# Mutating a minibinder against a rubrerythrin-domain protein

Our target was a rubrerythrin diiron-binding domain-containing protein from Chloroflexota, or possibly one domain of it.

Target sequence: MSNEATITELLELAIAAEKATEKLYRGLEAKFAHHQEVADFWGKYAAEEAGHVQWLERLRDTSNPKQLSAPADPIKLKDARKVLQFSVENTLKEVKNLEDAYQLVNDLENSETYAILEFLITNFSQEETRSFLRSQLNDHIAKLTTGFPTQFRSAIRRRAVEALE

Starting binder: SAEEERETRLFVLGMKLAYRFIEVEGERDARRVLERIARPLGGDRRTARRALNLYREARRDGDERLLGAARRAAAQ

Folding the sequences together gives this model.
Amino acid sequence: MSNEATITELLELAIAAEKATEKLYRGLEAKFAHHQEVADFWGKYAAEEAGHVQWLERLRDTSNPKQLSAPADPIKLKDARKVLQFSVENTLKEVKNLEDAYQLVNDLENSETYAILEFLITNFSQEETRSFLRSQLNDHIAKLTTGFPTQFRSAIRRRAVEALE
Amino acid sequence: SAEEERETRLFVLGMKLAYRFIEVEGERDARRVLERIARPLGGDRRTARRALNLYREARRDGDERLLGAARRAAAQ
Repeated sequence: MSNEATITELLELAIAAEKATEKLYRGLEAKFAHHQEVADFWGKYAAEEAGHVQWLERLRDTSNPKQLSAPADPIKLKDARKVLQFSVENTLKEVKNLEDAYQLVNDLENSETYAILEFLITNFSQEETRSFLRSQLNDHIAKLTTGFPTQFRSAIRRRAVEALE
Repeated sequence: SAEEERETRLFVLGMKLAYRFIEVEGERDARRVLERIARPLGGDRRTARRALNLYREARRDGDERLLGAARRAAAQ
């Protein structure tokens, strides 16, 4: 809390945000345990968030301390702190059905956290791994729309067409 | 119910706006599109994101039925 303007703080906030997101996805996995295909998807998604935590922690542990002491963008710091203001438990209680869960996760995966992760990859990962890490982040986001149960997504689209006609 | 009808009207408006900003205006910044959709919806970011995400998914997948419905609705 004392070193509020640095890359170290931004990195710690990103780690905390990814840990909270992992916890949320584990909660979704449990909440939808009676829908095995969906629960399996949330479980895989949670594991990918745990992977994000691991490479952020490696970045923190292996980066040049002078780079970590550099000033961080105040806007990104503000955004990271805002992401952490949600309660995982209260958020899970508000999920009433599968569409709620899908849209919540879609929201989180397209939030300011993504921009913070892209920034950290671009500016603080080693150049030879940067393309791989960016690809992993983008694939993670894309899996929501390509790997979620097809019949569920088809029903949502049918209802949307009906509403528009 | 009246609440369901209101949610549907806001969703439809969101879909029309997604079509306009993405296809007619050519806006590429998803965050900017989201904010521009949410404003006419009274700041309802949940509904705006639902519409935007659905439109973008349909666009990626080439779902011509949904894309056409949005286009026709936006043209009135």

Every structure and effect here was computed, and none was confirmed by experiment.

## N53→Y + E57→R

For binding to the target, N53→Y + E57→R was predicted to be severely detrimental. In the starting binder, our first parent, these third-helix residues both reached the target: N53 lay against N106, while E57 hydrogen-bonded to Y102, touched T145 and formed a salt bridge with R157. The mutant could not be placed reliably. A bulky ring or a reversed charge might have been responsible, but we could not separate the two.

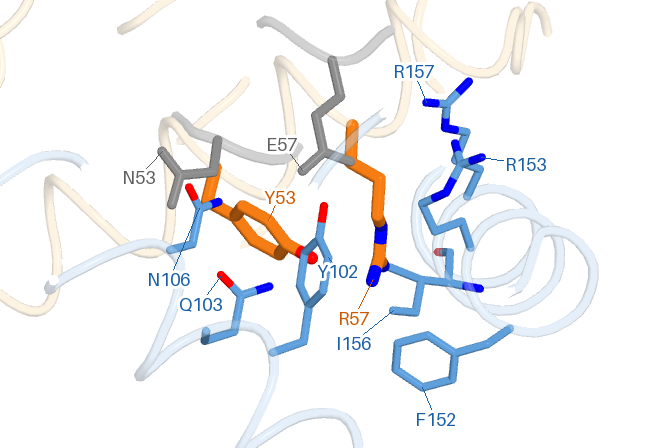
N53→Y + E57→R near target Y102, N106 and R157, with old side chains gray, new ones orange and target residues blue. The close-ups each come from a single predicted structure, whose polar contacts are dashed; the text follows the consensus of the predictions, so the two can differ.

## D61→R

From what the model said, D61→R likely weakened binding a great deal. Further along that helix, D61 had paired with target R153 and R157. The mutant had no dependable docked position, presumably because a third arginine turned attraction into repulsion. We kept the parent.

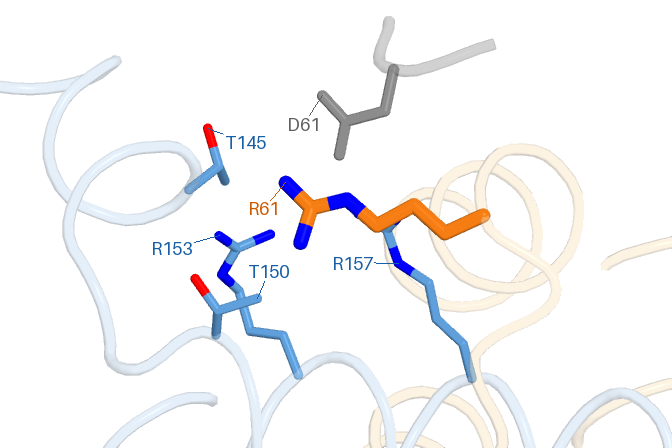
D61→R beside target R153 and R157.

## A73→V

Applied to this binder, A73→V was predicted to benefit binding. Alanine, on the fourth helix, had only grazed target L164, whereas valine packed against it, probably burying more nonpolar surface. Elsewhere, binder F11 replaced V12 against target A163, binder R65 gained a salt bridge to E165, and binder E57 stopped leaning on Y102. This mutant became the parent.

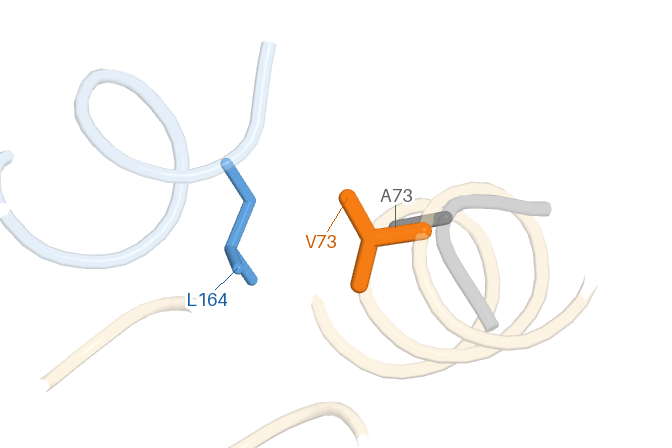
A73→V next to target L164.

## N53→Q

Binding-wise, the N53→Q mutant was badly impaired in the prediction, and we dropped it. In this parent, N53 hydrogen-bonded to target Q103, including its backbone. Glutamine lost those bonds and rested on T145 instead, while binder R65 let go of target V161 and E165. The amide was the same, so one extra methylene apparently spoiled the geometry.

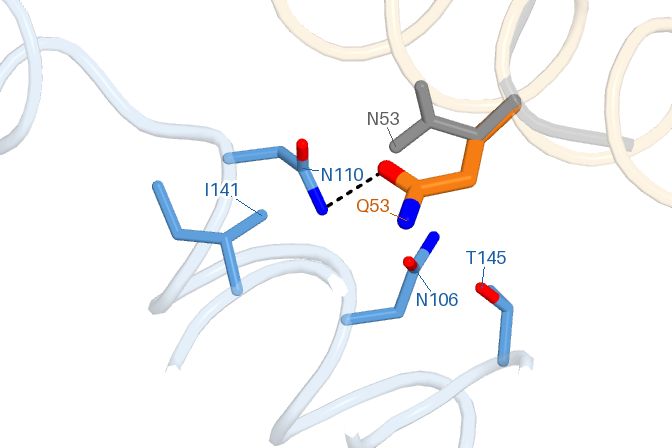
N53→Q with target N106, N110, I141 and T145.

## R65→H

With R65→H, the modelled interface was about as good as the parent's. Arginine, on the fourth helix, had covered target V161 and formed a salt bridge with E165. Histidine kept the packing and offered E165 a hydrogen bond, which seemed a fair exchange. The parent stayed as it was.

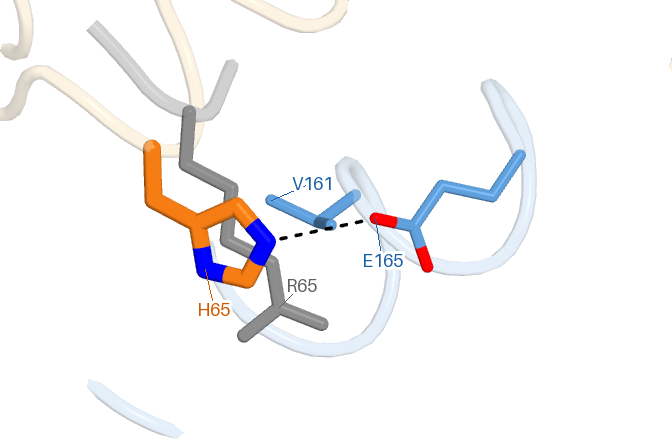
R65→H beside target V161 and E165.

## A58→D

The binder with A58→D was expected to bind far less avidly than the parent. This third-helix alanine only brushed target R157, so you might imagine an aspartate making a salt bridge. Yet no convincing complex emerged. Perhaps the site needed something small, or another acid was unwelcome among binder E57, D61 and D63.

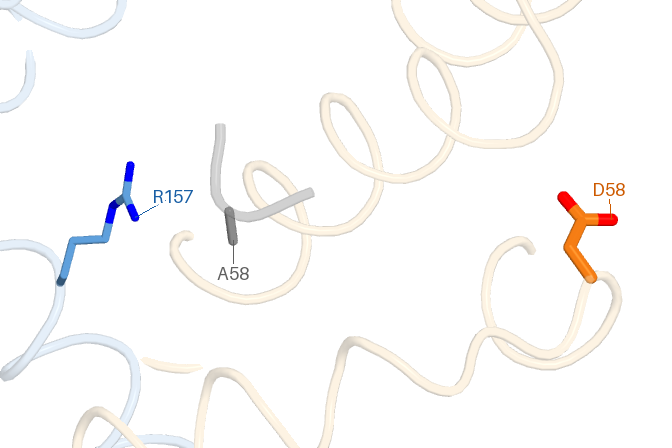
A58→D near target R157.

## D63→Q

For binding, D63→Q was computed to be highly detrimental. From the loop between the last two helices, D63 had made a salt bridge to target R157. With neutral glutamine, the binder's placement became uncertain. The charge probably mattered, although aspartate may also have shaped the loop. We again kept the parent.

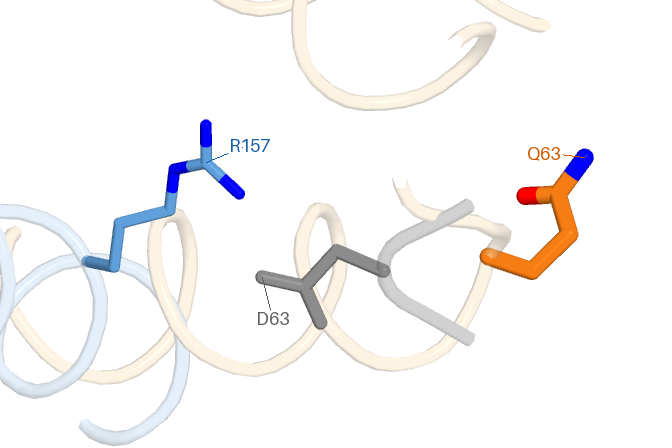
D63→Q near target R157.

## R39→E + E57→D

According to the model, R39→E + E57→D likely enhanced binding, and we carried both forward. Position 39, on the second helix, had no lasting contact with the target before or after. At 57, both acids hydrogen-bonded to target N106. Those contacts did not explain the gain, and this mutant alone could not assign it to either mutation.

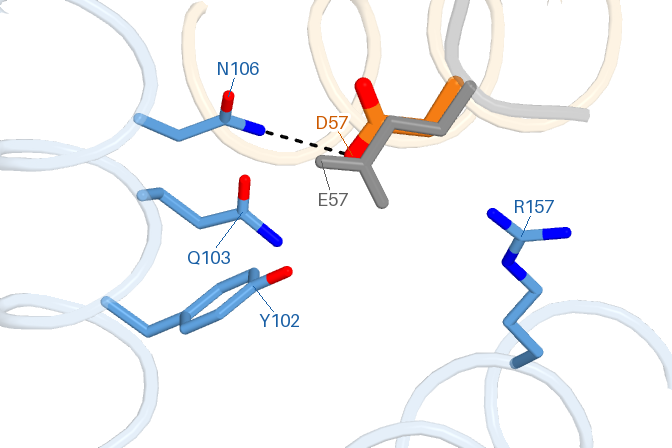
E57→D among target Y102, Q103, N106 and R157.

## R65→H in the new parent

Applied to this parent, R65→H was predicted to be detrimental, so arginine stayed. This time both side chains simply lay on target V161, and histidine had no bond to E165. Farther away, binder R46 lost its packing on target K96, and binder R50 moved away from the like-charged R159. The cause was unclear, but a neutral mutation in one background had become costly in another.

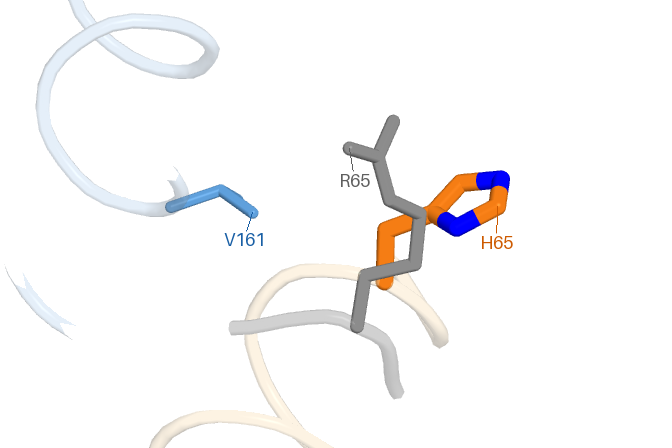
R65→H against target V161.

## L34→K

In predicted binding, the L34→K mutant was improved, and it became the parent. Leucine, on the second helix, had made no consistent target contact. Lysine reached D107 and formed a salt bridge, the likeliest source of the gain. Meanwhile, binder N53 settled against target N106, binder L54 shifted from I156 to A160, and binder F11 left L164.

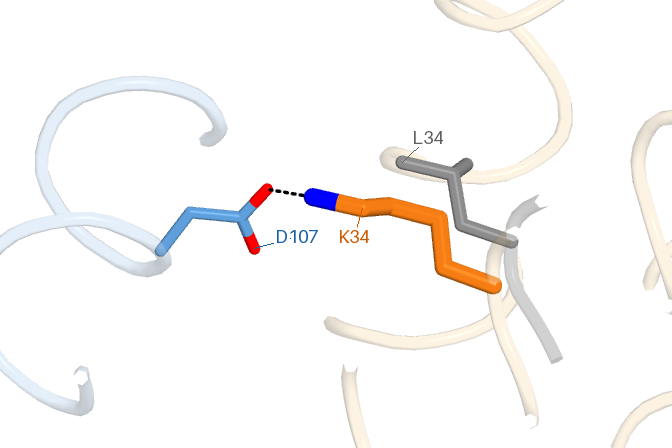
L34→K with target D107.

## R46→K + N53→S

With R46→K + N53→S, the computed interface was much worse than the parent's, and neither mutation was kept. On the third helix, R46 had packed on target K96 and D100, forming a salt bridge with the latter. Lysine kept the bridge and bonded to the target's E94 backbone, but lost the packing. Serine at 53 hydrogen-bonded to target Q103 and N106, but gave up asparagine's bonds to D107 and the Q103 backbone. Either shorter side chain could have been at fault.

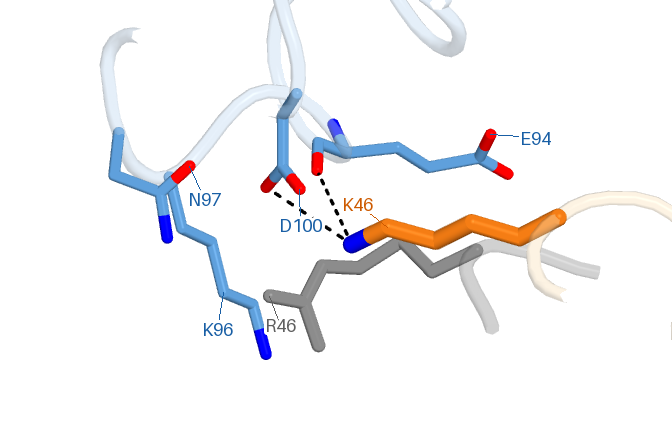
R46→K among target E94, K96, N97 and D100.

## D57→E

The binder with D57→E was expected to bind less avidly than the parent, so we kept aspartate. D57 had hydrogen-bonded to target N106 and, through its backbone, to R157. Glutamate instead bonded to and packed on Y102, and formed a salt bridge with R157. That sounds attractive, yet the shorter acid apparently fitted better. This reversal also suggested that E57→D had contributed to the earlier double mutant's gain.

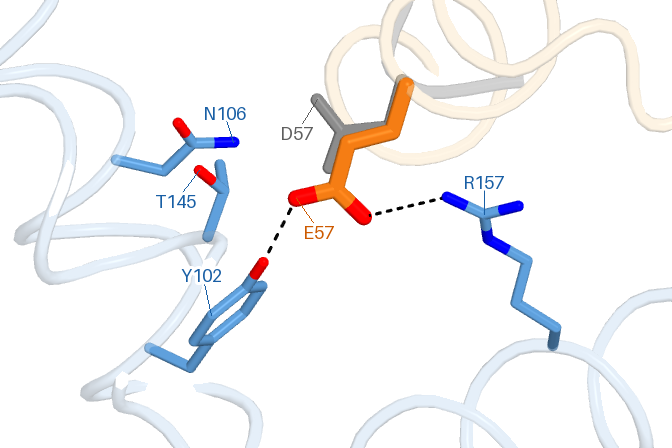
D57→E with target Y102, N106, T145 and R157.

## R50→N

For binding to the target, R50→N was strongly detrimental in the model, and we discarded it. Midway along the third helix, R50 had lain against target E99 and formed a salt bridge with it, despite the nearby R159. Asparagine hydrogen-bonded to D100 and touched Q103, while contacts shuffled on the binder's first and fourth helices. A short, neutral amide seemingly could not replace arginine's reach and charge.

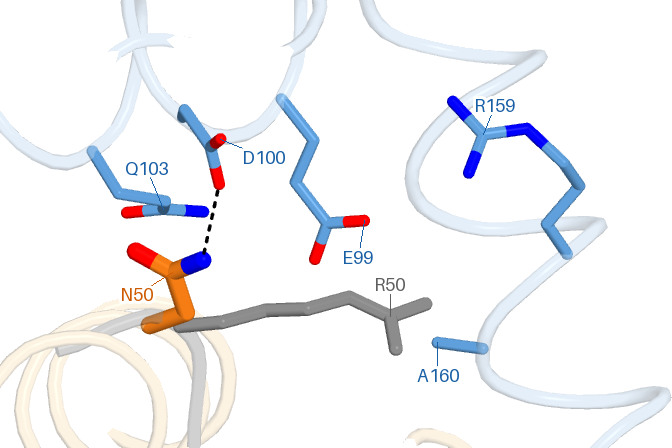
R50→N near target E99, D100, Q103 and R159.

## L52→F

From the prediction, L52→F likely enhanced binding, and it gave us a new parent. Neither side chain at this third-helix position held a contact with the target. However, binder R56 now hydrogen-bonded to target N106 and packed on N110, and binder K34 packed on D107, while N53 came off N106. The ring may have acted indirectly, by adjusting how the binder's helices sat together.

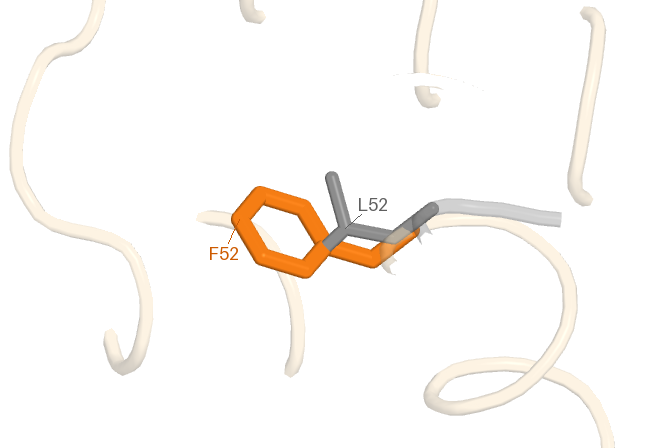
L52→F, with no target residue close enough to be drawn.

## A58→F

Applied to this parent, A58→F was predicted to harm binding, and alanine stayed. Phenylalanine packed against target R157, which alanine had hardly reached. Binder R49 gained a salt bridge to target D107, but binder K34 lost its packing there. Since aspartate had also fared poorly at 58, a larger side chain may disturb the arrangement around R157, even when it adds contact.

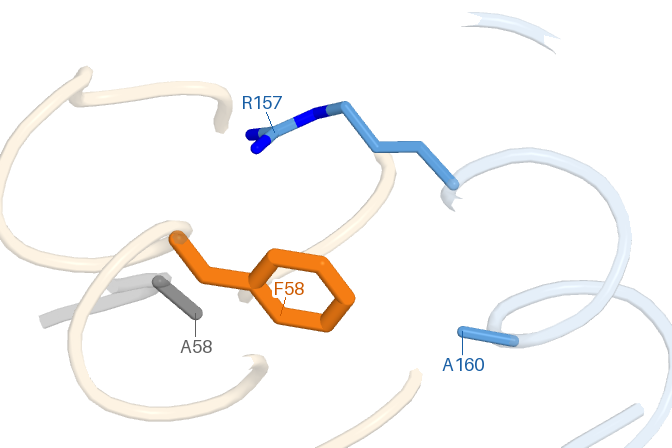
A58→F near target R157 and A160.

## The resulting binder

Our best design carried L34→K + R39→E + L52→F + E57→D + A73→V. Its predicted binding was far better than the starting binder's, with a confidently modelled interface.

Final sequence: SAEEERETRLFVLGMKLAYRFIEVEGERDARRVKERIAEPLGGDRRTARRAFNLYRDARRDGDERLLGAARRVAAQ

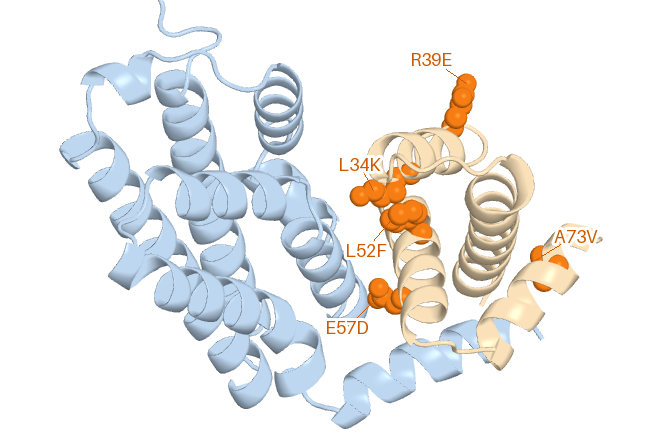
The whole final complex, with the target pale blue, the binder pale orange and the mutated side chains as orange spheres.

## What this target wants

So what did the predictions favor? First, they favored nonpolar cover for the target's helical patch of A160, V161, A163 and L164. Binder F11, V12, M15, L54, L66 and A69 supplied it, and valine at 73 extended it.

Second, they favored matched charges. Binder D61 and D63 held target R157, while binder K34, R46 and R50 paired with target D107, D100 and E99, respectively. Arginine was also the safer choice at binder position 65, beside target V161 and E165.

Third, they favored short polar side chains in the middle: asparagine at 53 for target Q103, and aspartate at 57 for target N106. Phenylalanine at 52 helped without touching the target, whereas glutamate at 39 was never tested alone.

The predictions argued against removing the acids facing target R157, replacing binder R50 with a short neutral residue, lengthening the side chains at 53 or 57, and enlarging the alanine at 58. Around R157 in particular, an added contact did not guarantee better predicted binding.